Mutations in a nanobody designed against a Limnobaculum DUF3718 domain-containing protein

A phenylalanine in a loop, beside a set of strands bearing further aromatic side chains, was the most distinctive residue of the site on the target, a DUF3718 domain-containing protein from Limnobaculum.

Target sequence: MRAMKIFLMLGALSCSAGAMATSVEQSCLDYGKKMMKNNPDMVALLKQAKIDSSSVIIERFEGKVGKQPVSTEVTAKINSAQEKLGAIFCLVNNDSPLYFHYFSVEE

Starting nanobody: EVQLQASGGGLVQAGGSLRLSCAASRSVSSMNLLGWYRQAPGKQRELVASIIGEDFKLYPDSVKGRFAISRDNAENTVYLQMNSLKPEDTAVYYCNTMDREADMFWGQGTQVTVSS

Structure prediction before any mutation:
Amino acid sequence: MRAMKIFLMLGALSCSAGAMATSVEQSCLDYGKKMMKNNPDMVALLKQAKIDSSSVIIERFEGKVGKQPVSTEVTAKINSAQEKLGAIFCLVNNDSPLYFHYFSVEE
Amino acid sequence: EVQLQASGGGLVQAGGSLRLSCAASRSVSSMNLLGWYRQAPGKQRELVASIIGEDFKLYPDSVKGRFAISRDNAENTVYLQMNSLKPEDTAVYYCNTMDREADMFWGQGTQVTVSS
């Protein structure tokens, strides 16, 4: 008789694997694409961007954007397949980005 | 590569002031981001002050109105003026920069101890 505990454990593992894939730095990049929706060249740039995961810096910041609280500062380098694209800066409340800034590379 | 040297820490009584300095080996006028962070024992490191781009300044609520970040482009130095210090400001303070290549550089820390 198989233990129902083993079956439930496998089910729990399978349920959790896909739902928690989005990192805070990816959420910041996705937020940036949304905030730049009226700038097609910027959206195109950000859509080809990949975050350099080794460059990610996540720091505590207990402050505000306007009147909305934020708790986290995020920075990361972004690249395309062929070139460096610069960096992103983001202020986040829990899982919700509220501020985005893009730094281009110097030409 | 940017080398950063933080200094100006020390022991001070509550209500006192300190000015931290961060000397850079390259021009601070060309940096995308200039920042001060702190880490107290047993706590996460936290942002204390930042200049984003030319003059957008950012402070957490815990220090706003008491701390001021500035830079001196002629001396290639970033400052943190800390006024009305409290024991909870006790930490190691670090400066960092982001250059125009989006690379981040960190200085060595300087200890600030605020006694009651």

All structures and effects on binding were inferred from computer models of the complex, and none was measured. Residues were numbered sequentially along each chain, not by an antibody scheme. Every mutation was in the nanobody, and each variant was compared with its parent, the best design up to that point.

(1) The mutation Y59->F removed the hydroxyl from a CDR2 tyrosine that only grazed target F61. It was predicted to diminish binding. The phenylalanine kept the same marginal contact, so the interface offered no clear explanation.

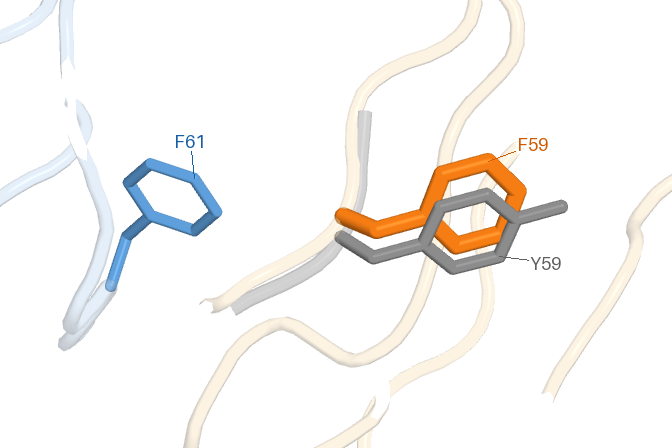
Y59->F near target F61, with the old side chain in gray, the new one in orange and target residues in blue. In every panel, a dashed line is a polar contact in that particular model; only those that persist from model to model count as bonds in the text.

(2) In CDR1, N32->Y replaced an asparagine that rested against target F103. This variant was predicted to be damaging. The tyrosine lay against target A87, F103 and S104 and hydrogen-bonded to the backbone of S104 and V105, while nanobody A102 lost contact with target A87. The large ring may have made its new contacts at the expense of CDR3.

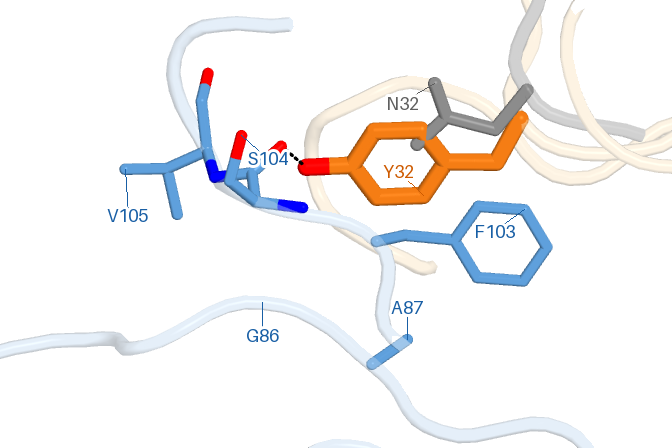
N32->Y with target G86, A87, F103, S104 and V105.

(3) L58->F enlarged a CDR2 leucine that nestled among target F61, F89 and L91. The predicted effect was severely damaging, and the nanobody could no longer be placed reliably on the target. Although both side chains are hydrophobic, a rigid ring probably could not fit the space that the branched leucine occupied.

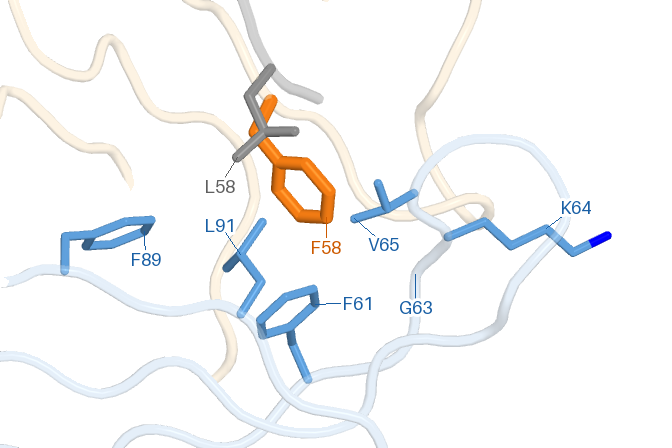
L58->F with target residues including F61, F89 and L91.

(4) With Y59->S, the tyrosine at the edge of target F61 gave way to a small polar residue. Binding was predicted to diminish. The serine also only brushed F61, and a new salt bridge between nanobody E101 and target K84 brought no net benefit. The contacts left the loss unexplained.

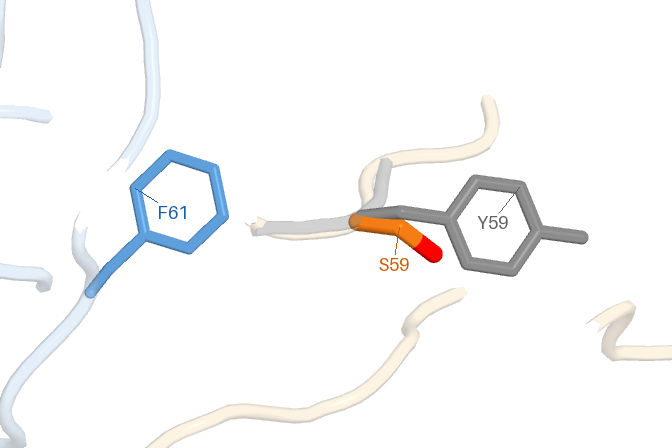
Y59->S beside target F61.

(5) The double mutation L58->H/Y59->E changed both the leucine seated against target F61, F89 and L91 and the peripheral tyrosine next to it. It was predicted to diminish binding greatly, and no dependable model of the complex emerged. A polar histidine was plausibly a poor match for that hydrophobic patch, although its effect could not be separated from that of the glutamate.

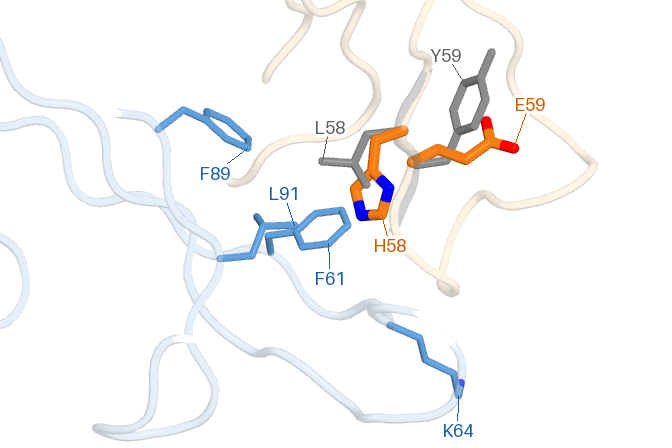
L58->H/Y59->E laid onto the parent's pose, with target F61, K64, F89 and L91.

(6) R100->F/E101->R altered adjacent CDR3 residues. The original arginine lay against target E106, forming a salt bridge and a backbone-to-backbone hydrogen bond with it, whereas the glutamate scarcely reached target K77 and K84. Together the mutations were predicted to be advantageous, and this variant became the parent. Nanobody F100 kept the packing and backbone bond with E106 without the salt bridge, R101 lightly touched target V105 and E106, and nanobody A102 lost contact with target A87. Reversing the charge at position 101 may have suited the target's acidic C-terminal end, but neither mutation was tested alone.

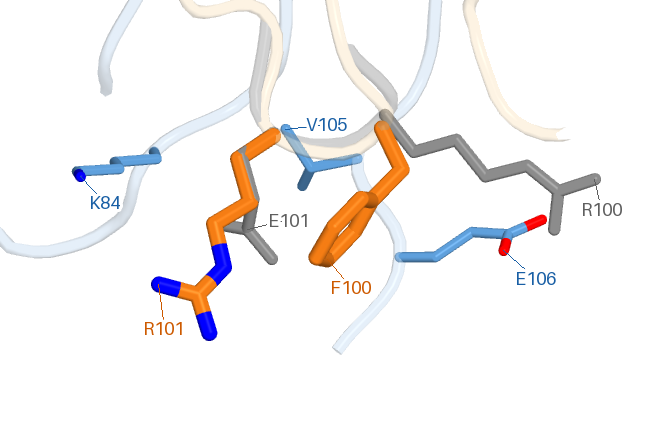
R100->F/E101->R with target K84, V105 and E106.

(7) In the new parent, Y59->H put a smaller, more polar ring in place of the tyrosine bordering target F61. The change was predicted to be damaging. Histidine made equally little contact with F61, and the cause was again not evident at the interface.

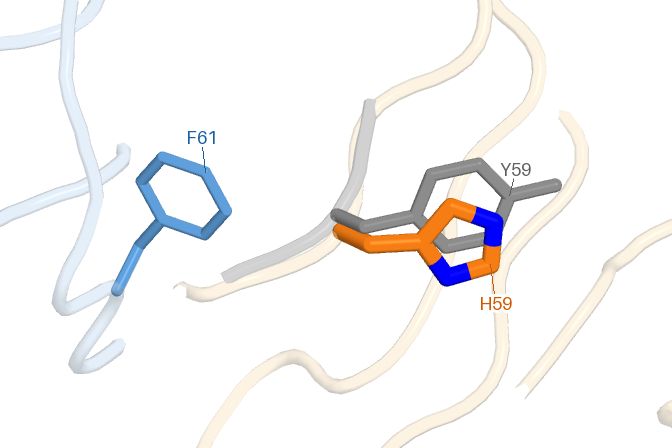
Y59->H beside target F61.

(8) L33->M exchanged a CDR1 leucine lying against target F89 and F103 for methionine. It was predicted to be tolerated, with no clear gain, and the parent was retained. Methionine met the same aromatic rings, which suggested that either aliphatic side chain could cover this surface.

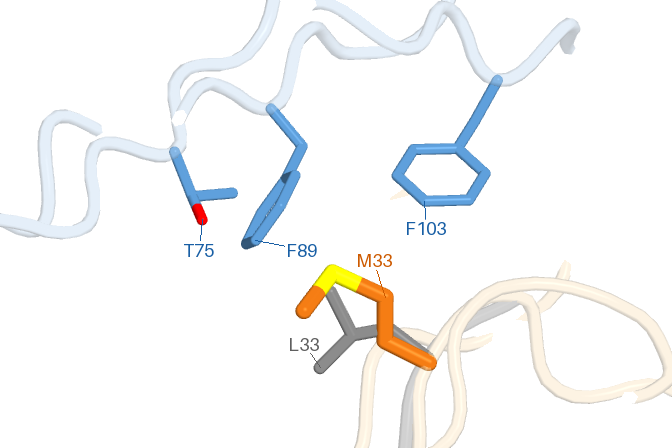
L33->M with target T75, F89 and F103.

(9) G53->N/M104->A changed a CDR2 glycine that just reached target F103 and a CDR3 methionine that leaned on target I57. This pair was predicted to be highly damaging. The asparagine only skimmed target H101, and the alanine had no consistent partner. Nanobody M98 gained contact with target T75, but F100 lost its backbone bond to target E106, and A102 parted from target G86. Shortening the methionine may have loosened CDR3, or CDR2 may have needed the flexibility of glycine.

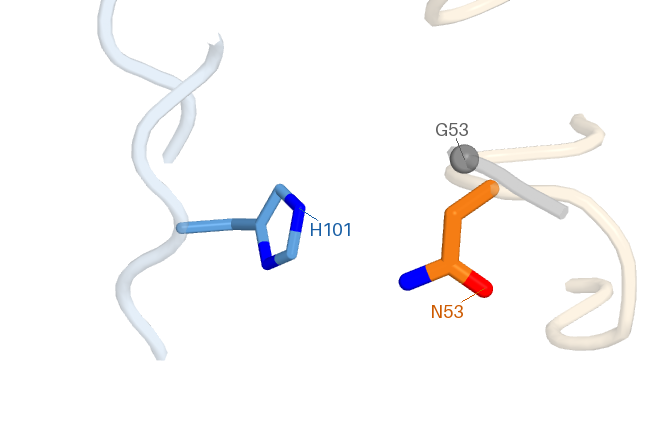
G53->N near target H101.

(10) The mutation Y59->V introduced a short, branched side chain where tyrosine had made glancing contact with target F61. Predicted binding was essentially unchanged, and the mutation was not carried forward. Valine stayed at the margin of F61, while nanobody R45 gained packing against target E59. Valine's preference for strand conformations might explain why it fared better than phenylalanine, serine or histidine, but its own contacts did not distinguish it from them.

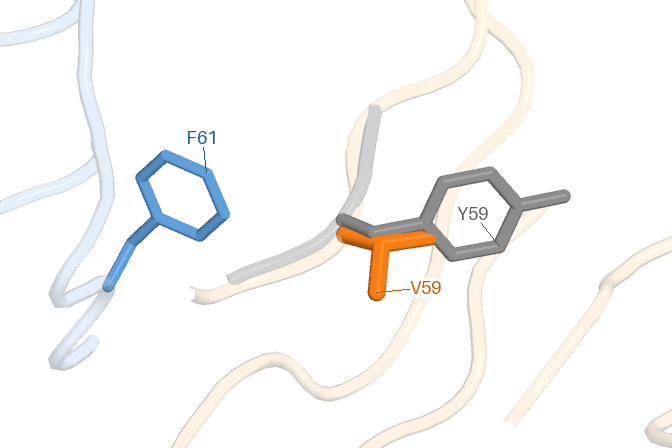
Y59->V beside target F61.

(11) I52->T shortened a CDR2 isoleucine that sat against target F89, H101 and F103, and added a hydroxyl. It was predicted to diminish binding sharply. The complex could not be modelled with confidence, possibly because threonine covered less of these rings and brought a polar group into largely nonpolar surroundings.

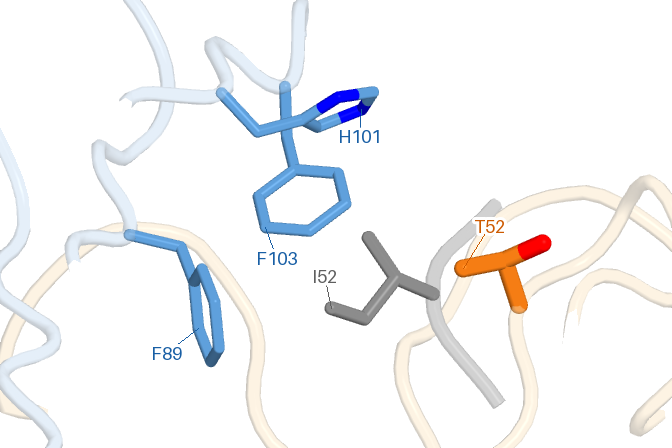
I52->T laid onto the parent's pose, with target F89, H101 and F103.

(12) N32->K substituted a long, positively charged side chain for the CDR1 asparagine on target F103. The mutation was predicted to boost binding and was carried forward in the new parent. Lysine preserved the F103 contact, hydrogen-bonded to the backbone of target S104, and lay along target E106, with which it formed a salt bridge. Its slender hydrocarbon stem probably suited the aromatic ring while delivering a charge to the acidic end of the target.

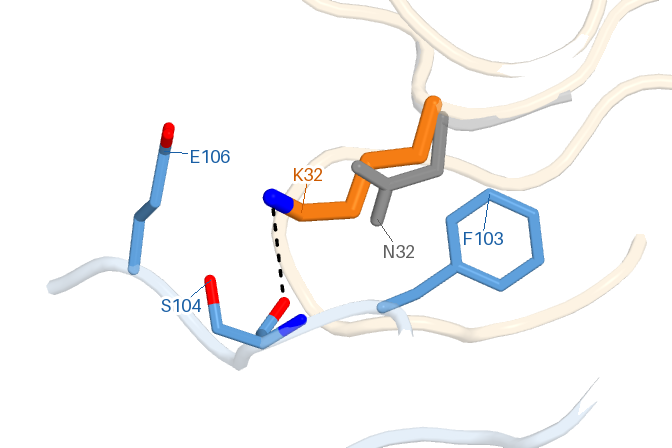
N32->K with target F103, S104 and E106.

(13) L58->G/D103->A removed the leucine side chain from among target F61, F89 and L91, along with the CDR3 carboxylate that paired with target K77. The combination was predicted to be very damaging and gave no reliable binding orientation. The loss of hydrophobic packing and the loss of the salt bridge could both have contributed.

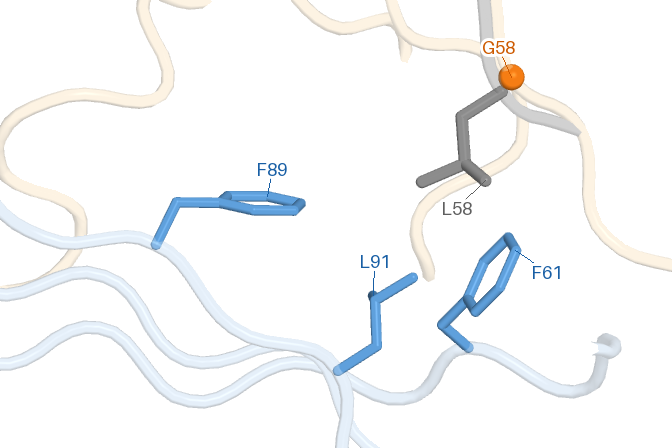
L58->G laid onto the parent's pose, with target F61, F89 and L91.

(14) In K32->W, tryptophan replaced the lysine that engaged target F103, S104 and E106. Binding was predicted to diminish greatly. The indole still lay against F103 and E106, and the hydrogen bond to the S104 backbone persisted, but the salt bridge was gone. Taken with the tyrosine in variant 2, this suggested that positive charge and a slim shape mattered more here than aromatic surface.

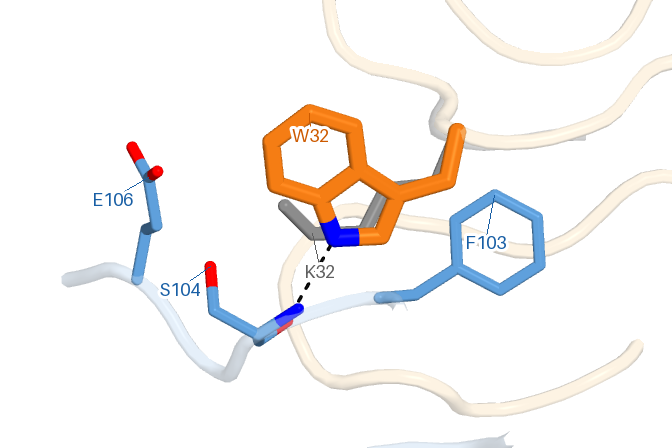
K32->W with target F103, S104 and E106.

(15) A102->I enlarged a CDR3 alanine that rested on target G86. It was predicted to be tolerated but offered no advantage, so the parent stood. Isoleucine reached target K77, A87 and V105 as well as G86. There was apparently room for a larger residue, although the contacts did not reveal why filling it brought no gain.

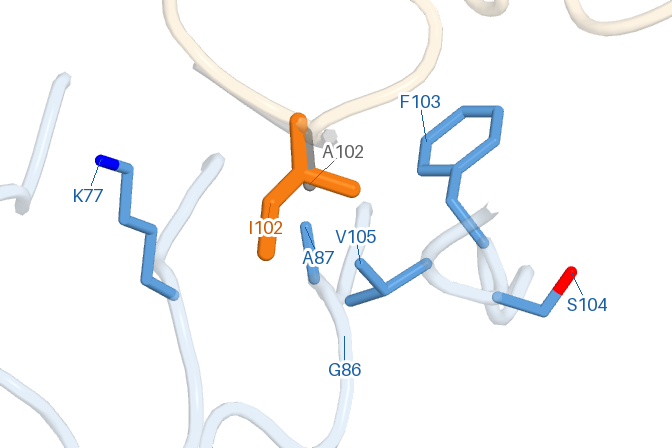
A102->I with target residues including K77, G86, A87 and V105.

(16) I52->Q/Y59->I replaced the isoleucine on target F89, H101 and F103 and the tyrosine at the fringe of target F61. The predicted result was severely damaging. Glutamine retained contact with F89 and F103 but no longer packed against H101, the new isoleucine hardly met F61, and nanobody L47 gained contact with target E73. In view of variant 11, a polar group at position 52 was a likely cause, though the second mutation may have shared in the loss.

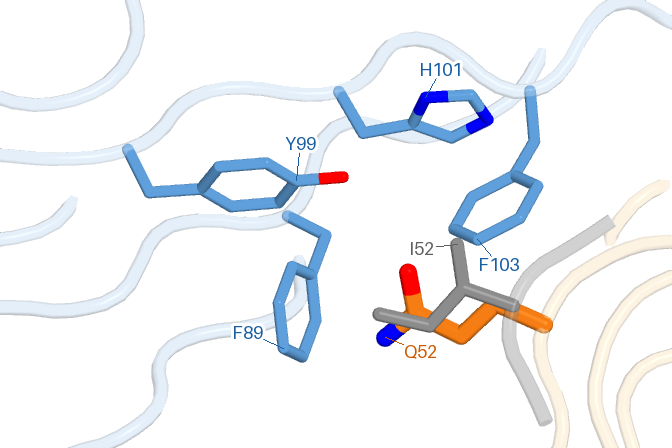
I52->Q with target F89, Y99, H101 and F103.

(17) Y59->R/A102->G placed a charge at the position skirting target F61 and removed the methyl group from the alanine on target G86. These mutations were predicted to diminish binding steeply. Arginine made only faint contact with F61, while glycine no longer rested on G86 and merely brushed target K77. A more flexible CDR3, a poorly accommodated arginine or both may have been responsible.

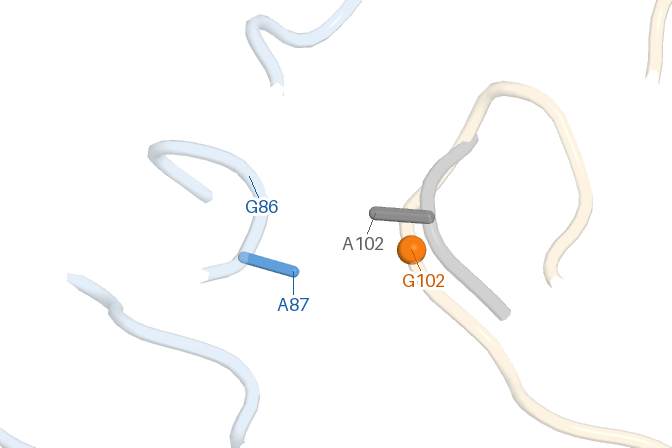
A102->G with target G86 and A87.

(18) L33->F/L58->W put aromatic residues in place of the CDR1 leucine on target F103 and the CDR2 leucine among target F61, F89 and L91. The variant was predicted to be highly damaging, and its placement on the target was uncertain. Crowding at position 58 would be consistent with variant 3, but the effect of phenylalanine at position 33 was not isolated.

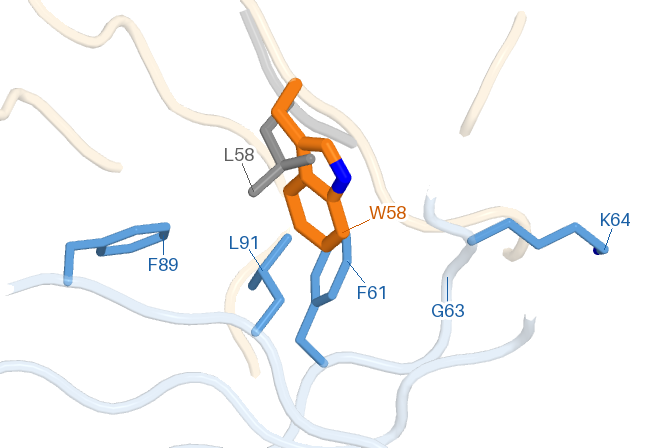
L58->W laid onto the parent's pose, with target F61, G63, K64, F89 and L91.

The best design was variant 12, which carried N32->K/R100->F/E101->R. Its interface was modelled with confidence, and its predicted binding was far better than that of the starting nanobody.

Final nanobody: EVQLQASGGGLVQAGGSLRLSCAASRSVSSMKLLGWYRQAPGKQRELVASIIGEDFKLYPDSVKGRFAISRDNAENTVYLQMNSLKPEDTAVYYCNTMDFRADMFWGQGTQVTVSS

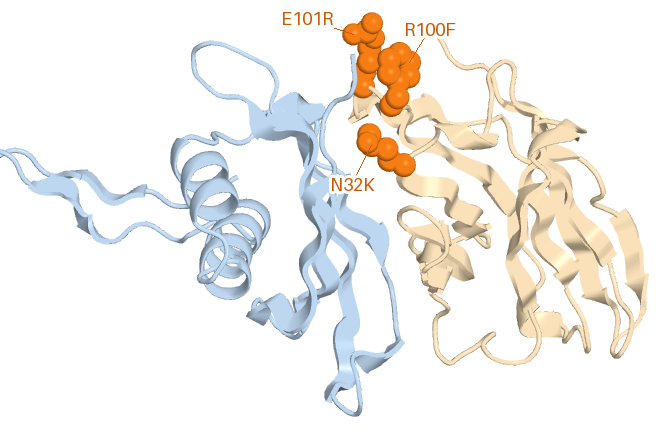
The whole final complex, with the target in pale blue, the nanobody in pale orange and the side chains that differ from the start as orange spheres.

Overall, the predictions favored medium-sized aliphatic side chains against the target's aromatic face, with nanobody I52 on target F89, H101 and F103, and L58 among target F61, F89 and L91. Either leucine or methionine served at position 33. In CDR3, the best model retained M98 on target A87 and F103, M104 on target I57, and D103 paired with target K77. Nanobody Y37, R45, E46, L47, P60 and D61 held the target's E59 to K64 segment and E73, and F56 covered target Y99, although none of these was varied.

The predicted gains came at the target's acidic C-terminal end. There the models favored lysine at position 32, within reach of target E106, and the combination of F100 and R101, with the backbone bond to E106 intact. They disfavored aromatic residues at positions 32 and 58 and polar residues at position 52, as well as the double mutants that trimmed L58, A102, D103 or M104. Position 59 was best left as tyrosine, with valine an even exchange, and added contact alone, as with isoleucine at position 102, did not ensure better predicted binding.